User: How can a nanobody grip a small, helical site where greasy side chains lie among charged ones and exposed loop backbone? The target is the Sphingomonas 2-oxoglutarate dehydrogenase E1 component, possibly just one domain.

Target sequence: MKLVDYLEAHSLTHEQFAGILGCSQPTVTRFVHGIRRPSRFLMRRIAEATGGVVTPNDFLDESPPPFQDPPRRHRRTAPGMATA

Starting nanobody: QVQLVESGGGSVQAGGSLRLSCAASGSSFSSYNMGWYRQAPGKQRELVAAIPTNGFEIYADFVKGRFTISRDNAKNTVYLQMNSLKPEDTAVYYCKAWLGDDDGDTEAGDYWGQGTQVTVSS

Co-folded model of the target and the binder:
């Protein structure tokens, strides 16, 4: 389950979830918007806090598209954590 | 470094109450976020309630007002008052202490107790 969907389903604010993780609210907002991927450590805390419903794989679908229109400039996406 | 010892677990009938305690030793308790997690057989460990250093109380959705987390920094203790217990609350309950780390580069800031069994029979 995506983090944004988990937070909505469980009525958790970004600030509340930041308190659960031990990070700042802007950091959770960046995770939700896909601006940054959590570190391995914070991914572990996310999995623990959600009972495994939000997994590292839920942050991996930010891959570049397989084909792009010629006039567009590419965004680089840092590699996410591999499964297991 | 912090060491955590849970107590107050046991067996209770549905609708009953238990109060869990977690005593911390070894370091500055007031600097730690504190919380309770649980693990039922065949499931991953999940959050029950958290009380970060700012004193906000955060509860998992399934708690639905039945549990109350509190902390006493003078006694280095965190509590979980569990009311209206249900058979699905049966699990090992773990106390956790963790430091704030926005960069997420250290595992040295997470500490777990050994767990206390809570069993709720119908």

Expert: It has to cover the nonpolar patches while giving any buried polar group a partner. All structures and binding effects here are computed, with no experiment behind them. Numbering runs sequentially along each chain, without an antibody scheme. Each trial is compared with the reference, the best design so far.

User: If the starting design acquires A108P in CDR3, which way does binding move?

Expert: Downward, by prediction. Alanine has no steady contact, whereas proline rests against target F41. That added contact doesn't explain the loss; proline's constraint on the loop might.

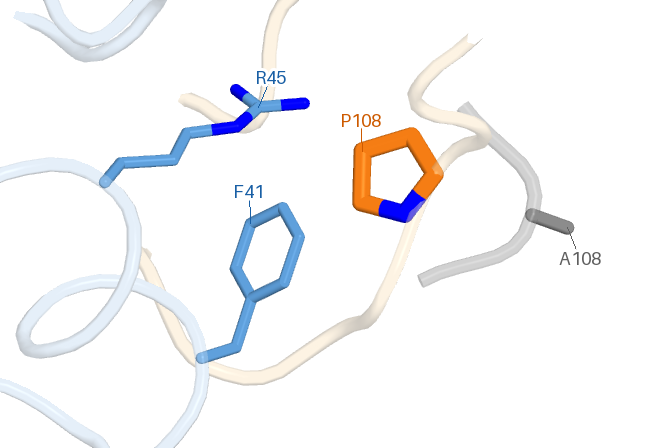
A108P near target F41 and R45, with the old side chain gray, the new one orange and target residues blue. In every panel, a dashed line is a polar contact in that particular model; the text goes by what most predictions agree on, which may be fewer bonds.

User: My colleague thinks W98F binds more poorly than the reference. Is that true?

Expert: Yes, far more poorly in the prediction. This CDR3 tryptophan lies against target I20 and R45 and hydrogen-bonds to the I20 backbone. Phenylalanine yields no reliable pose, perhaps because its ring lacks a hydrogen-bond donor.

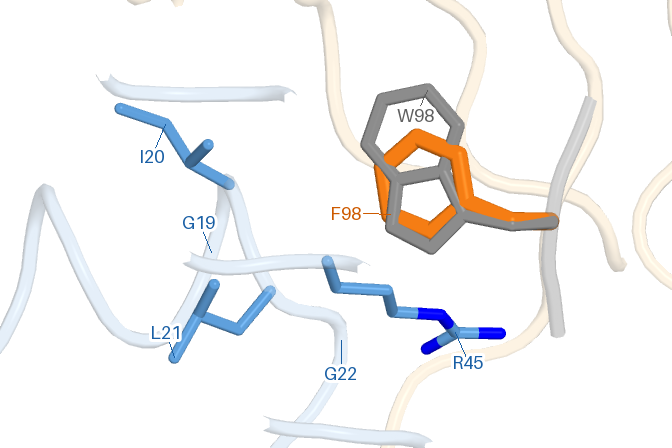
W98F overlaid on the reference pose, beside target I20 and R45.

User: Does D110F give the target a stronger partner?

Expert: No, a much weaker one is predicted. In CDR3, D110 touches target F41 and forms a salt bridge with R45, despite the like-charged E48 nearby. Phenylalanine cannot make that bridge, which may be why no dependable complex emerges.

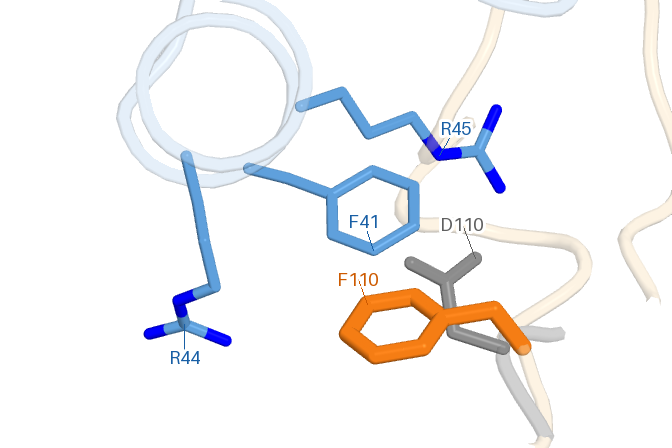
D110F overlaid on the reference pose, near target F41, R44 and R45.

User: Does D103P improve affinity?

Expert: No, predicted affinity is far poorer, and the binder's placement becomes uncertain. D103 only grazes target S39, so contacts explain little. Proline may distort CDR3.

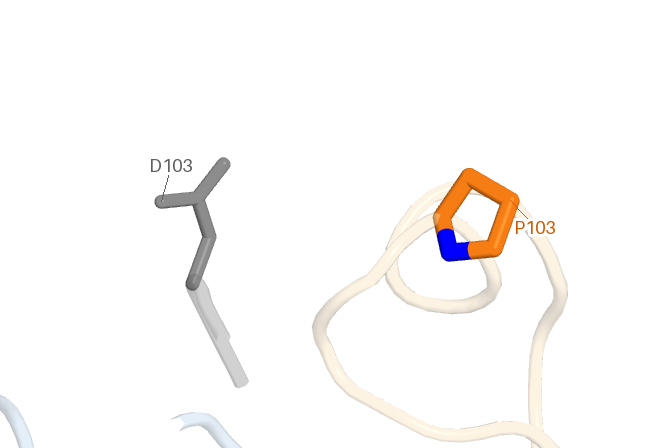
D103P overlaid on the reference pose, with no target residue close enough to draw.

User: Where does I58P in CDR2 send binding?

Expert: Most likely downward. Isoleucine spans Q16, G19 and I20 on a target helix, while proline reaches only I20. The shorter side chain seems to cover too little of that surface.

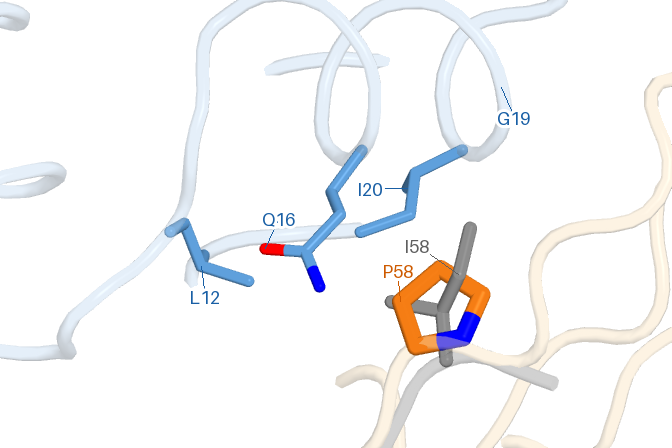
I58P beside target Q16, G19 and I20.

User: Is my colleague right to expect poorer binding from D110I?

Expert: Yes, modelled binding is far poorer, with no trustworthy pose. Isoleucine, like phenylalanine, might suit target F41 but offers R45 no charge, again suggesting that the salt bridge matters.

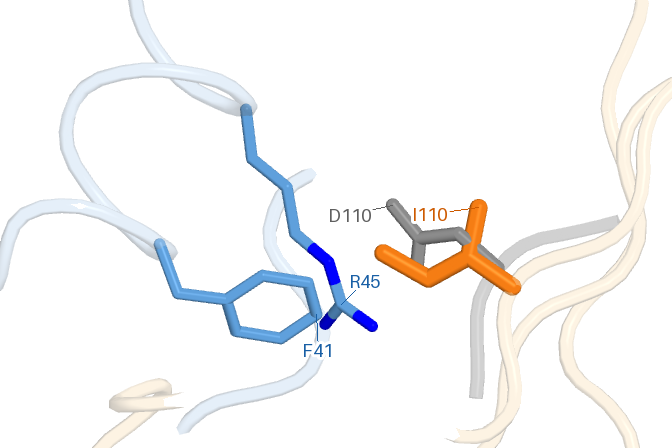
D110I overlaid on the reference pose, near target F41 and R45.

User: Would G100R+D102Y+D110N make a stronger partner?

Expert: No, a far weaker one is expected, with no convincing pose. In the reference's CDR3, G100 skims target G22, D102 hydrogen-bonds to S24 and T27, and D110 pairs with R45. Neutralizing D110 is a plausible cause, but these simultaneous mutations cannot be separated.

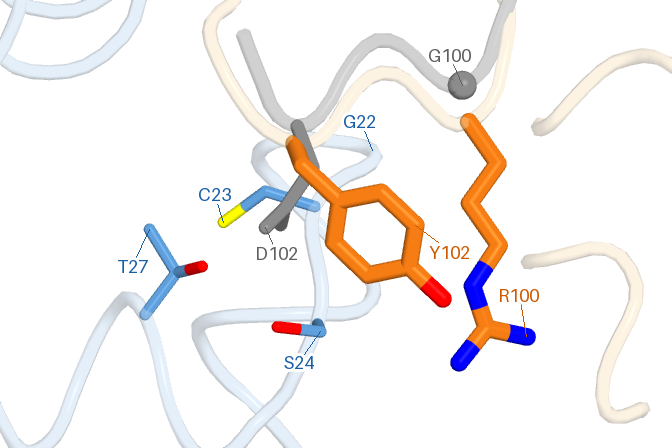
G100R and D102Y near target G22, C23, S24 and T27.

User: Does F56K in CDR2 give better affinity?

Expert: Yes, predicted affinity improves. Phenylalanine hardly reaches target E15, whereas lysine forms a salt bridge with it. That pairing apparently outweighs a lost hydrogen bond between the binder's G104 backbone and target S39. F56K joins the reference.

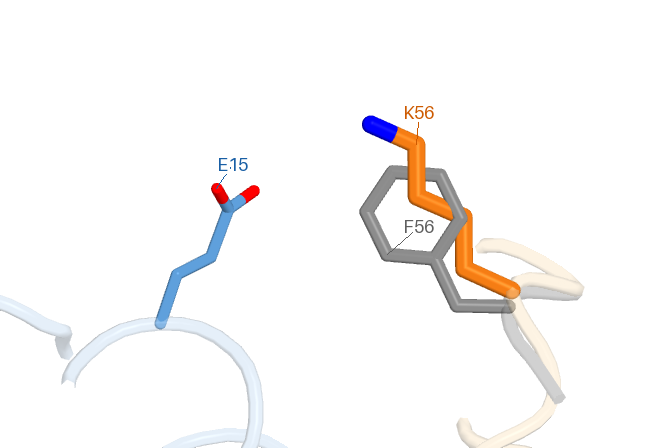
F56K beside target E15.

User: With A50L+Y59I+D102S added, which direction does binding take?

Expert: Sharply downward, by prediction, and the pose is unresolved. In CDR2, A50 and Y59 just brush target I20 and L12, respectively, while D102 bonds to S24 and T27. Crowding by leucine or loss of the aspartate's bonds could contribute, but neither is isolated.

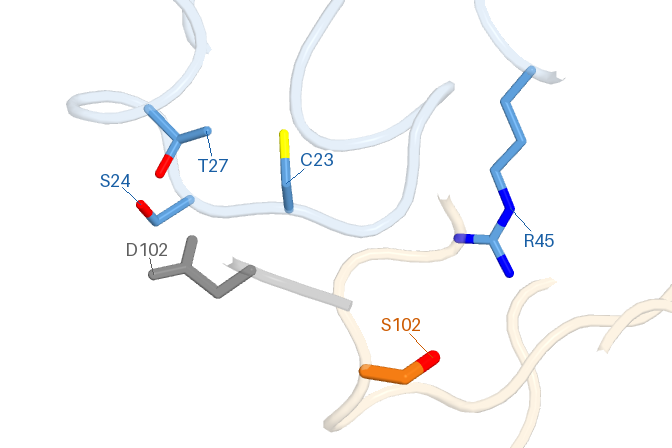
D102S overlaid on the reference pose, near target S24 and T27.

User: My colleague suspects P52V+D102P+G104I binds more poorly. Does it?

Expert: Yes, according to the model. Valine keeps the CDR2 contact with target G19. Position 102 trades its bonds to S24 and T27 for contact with F41 and L42, and position 104 loses its faint touch on R36 and S39. Target R45 now bonds to the backbone of binder G100 instead of L99, and binder D101 meets C23. This rearrangement of CDR3 may be costly, though no single mutation can be blamed.

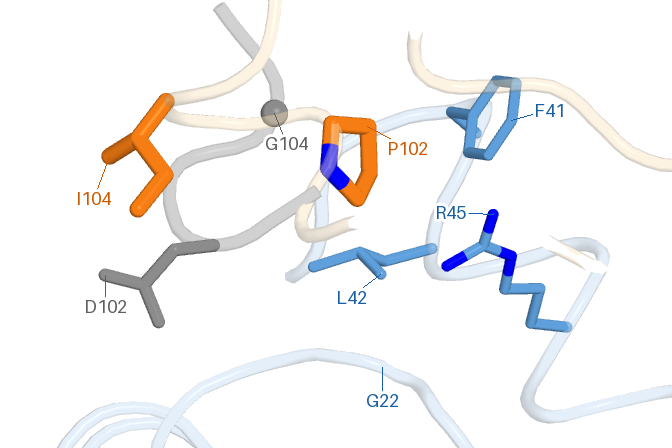
D102P and G104I with target G22, F41, L42 and R45.

User: Does I58F offer the target a stronger partner?

Expert: No, a much weaker one in the prediction. The ring keeps target I20 and reaches L12 but gives up Q16 and G19, and the bridge from binder K56 to E15 disappears. With proline also faring worse, isoleucine's shape seems to matter more than greasiness alone.

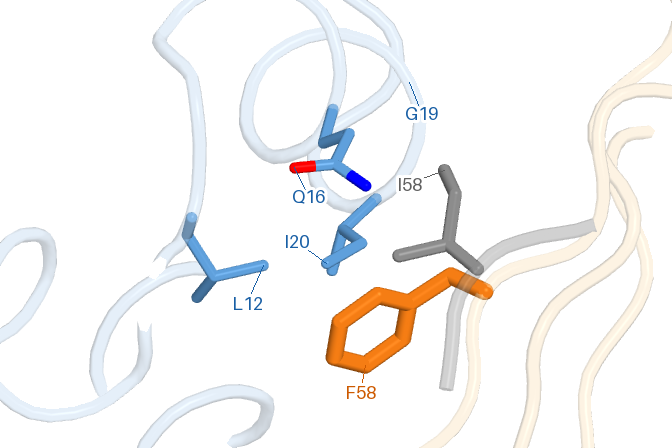
I58F among target L12, Q16, G19 and I20.

User: Does A50N+G100R+D103N raise affinity?

Expert: No, computed affinity falls steeply. N50 gains packing and a hydrogen bond at target I20, but R100 merely skirts G22 through S24. N103 keeps a backbone bond to target R36 while losing the salt bridge D103 makes in this reference. Binder D102 rearranges its bonds to S24, and the links from K56 to target E15 and L99 to target R45 vanish. Together, the losses seem to outweigh the gains.

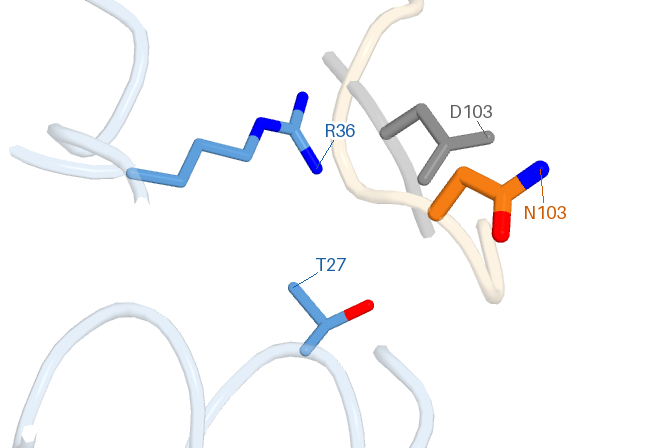
D103N near target T27 and R36.

User: If the reference acquires W98Y, where does binding go?

Expert: Upward, most likely. Tyrosine keeps tryptophan's contacts with target I20 and R45, adds L21 and G22, and hydrogen-bonds to the backbone of both G19 and I20. Binder G104 also regains its bond to S39. Given phenylalanine's result, the site appears to want a ring bearing a donor. W98Y is carried forward.

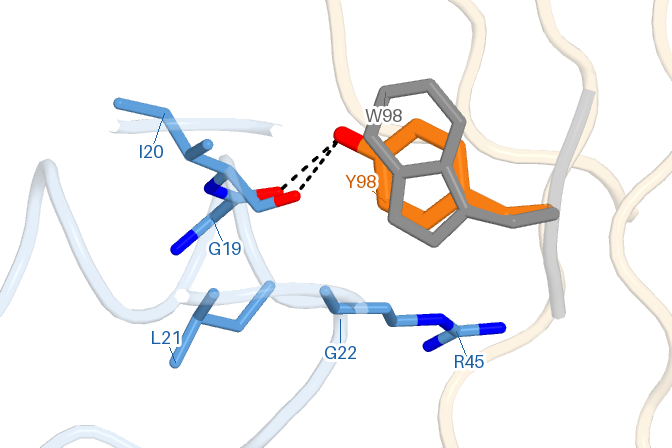
W98Y against target G19, I20, L21, G22 and R45.

User: Is D110W a poorer binder, as my colleague thinks?

Expert: Yes, it is predicted to be much poorer, with no settled pose. D110 now bridges both R44 and R45 of the target beside F41. Tryptophan's bulk presumably cannot replace that charge pairing.

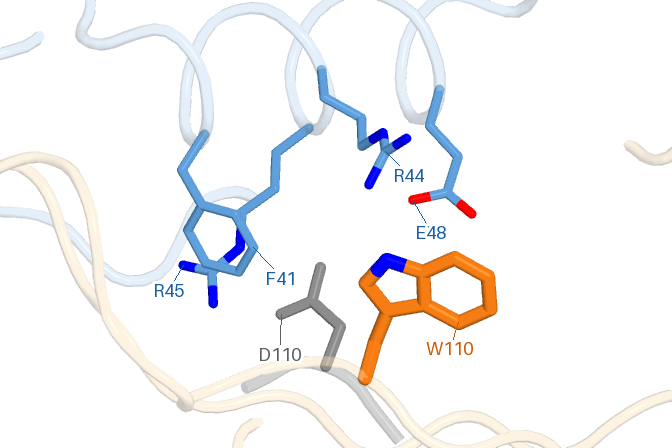
D110W near target F41, R44, R45 and E48.

User: Does G100N+D101Y+D102Y make a stronger partner?

Expert: Yes, a stronger one is predicted. N100, like glycine, scarcely meets target G22. Y101 keeps the backbone bond to G22, adds a hydrogen bond to S39 and lies against F41 and L42. Y102 abandons S24 and T27 and has no steady contact.

The pose shifts, costing backbone bonds from binder L47 to target A49 and from D103 and G104 to target S39. Covering the nonpolar patch with Y101 is a plausible source of the gain, but it is never tested alone. All three mutations enter the reference.

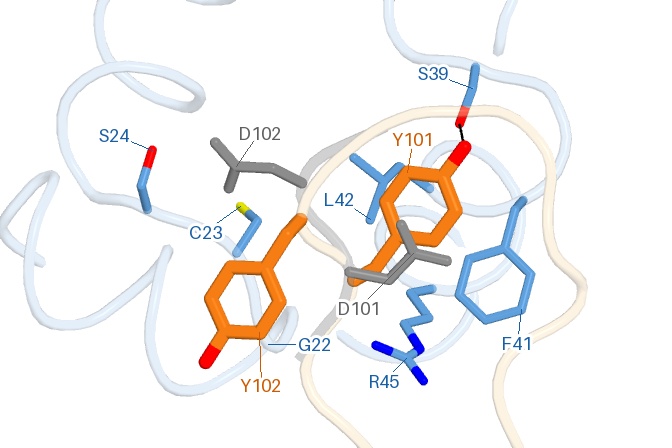
D101Y and D102Y near target G22, S24, S39, F41 and L42.

User: Does A108P give this reference better affinity?

Expert: No, predicted affinity is about equal. Alanine already touches target F41 here, as does proline. Binder E107 gains contact with F41 while Y101 loses its bond to S39, changes that may cancel. The mutation is not kept, and its earlier cost seems to depend on context.

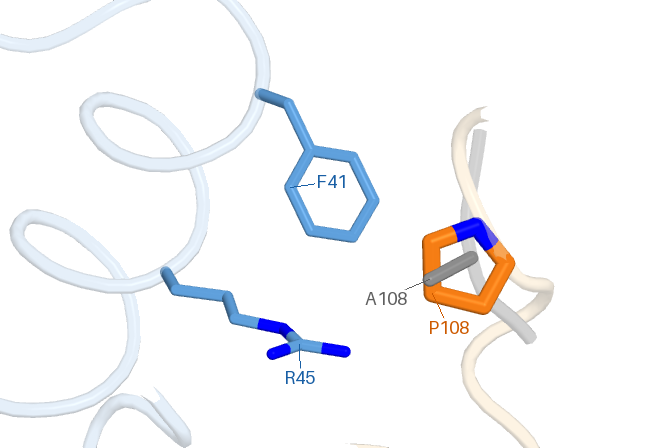
A108P near target F41 and R45.

User: Which design comes out best overall?

Expert: The one carrying F56K+W98Y+G100N+D101Y+D102Y, which has a confidently modelled interface and is predicted to bind far better than the start.

Final sequence: QVQLVESGGGSVQAGGSLRLSCAASGSSFSSYNMGWYRQAPGKQRELVAAIPTNGKEIYADFVKGRFTISRDNAKNTVYLQMNSLKPEDTAVYYCKAYLNYYDGDTEAGDYWGQGTQVTVSS

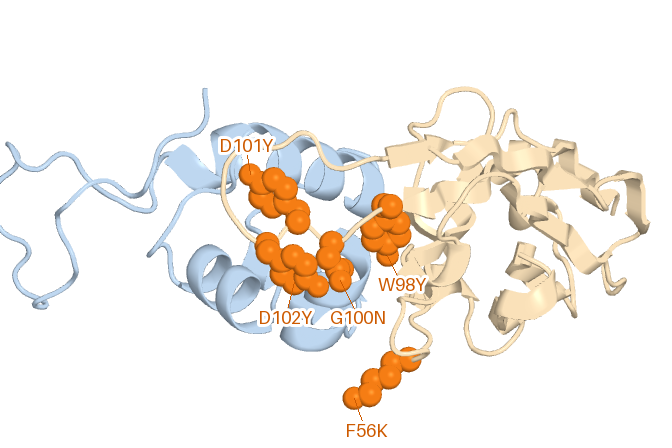
The final complex, with the target pale blue, the binder pale orange and side chains that differ from the start as orange spheres.

User: So what does this target want from a binder?

Expert: The predictions favor tyrosine at binder position 98, covering target I20 through G22 while bonding to exposed backbone. They favor isoleucine at 58 against the helix, lysine at 56 for target E15 and aspartate at 110 for R45. Tyrosine at 101 appears to suit F41 and L42, though the evidence comes only from a combination. Binder Y37 and K96 meet target E48, and L47 covers I20 and A49, but these positions are untested.

The predictions argue against nonpolar replacements at 110, a ring without a donor at 98, proline or phenylalanine at 58, and proline at 103. Extra nonpolar contact looks worthwhile only when the key charge pairs and the bonds from position 98 survive.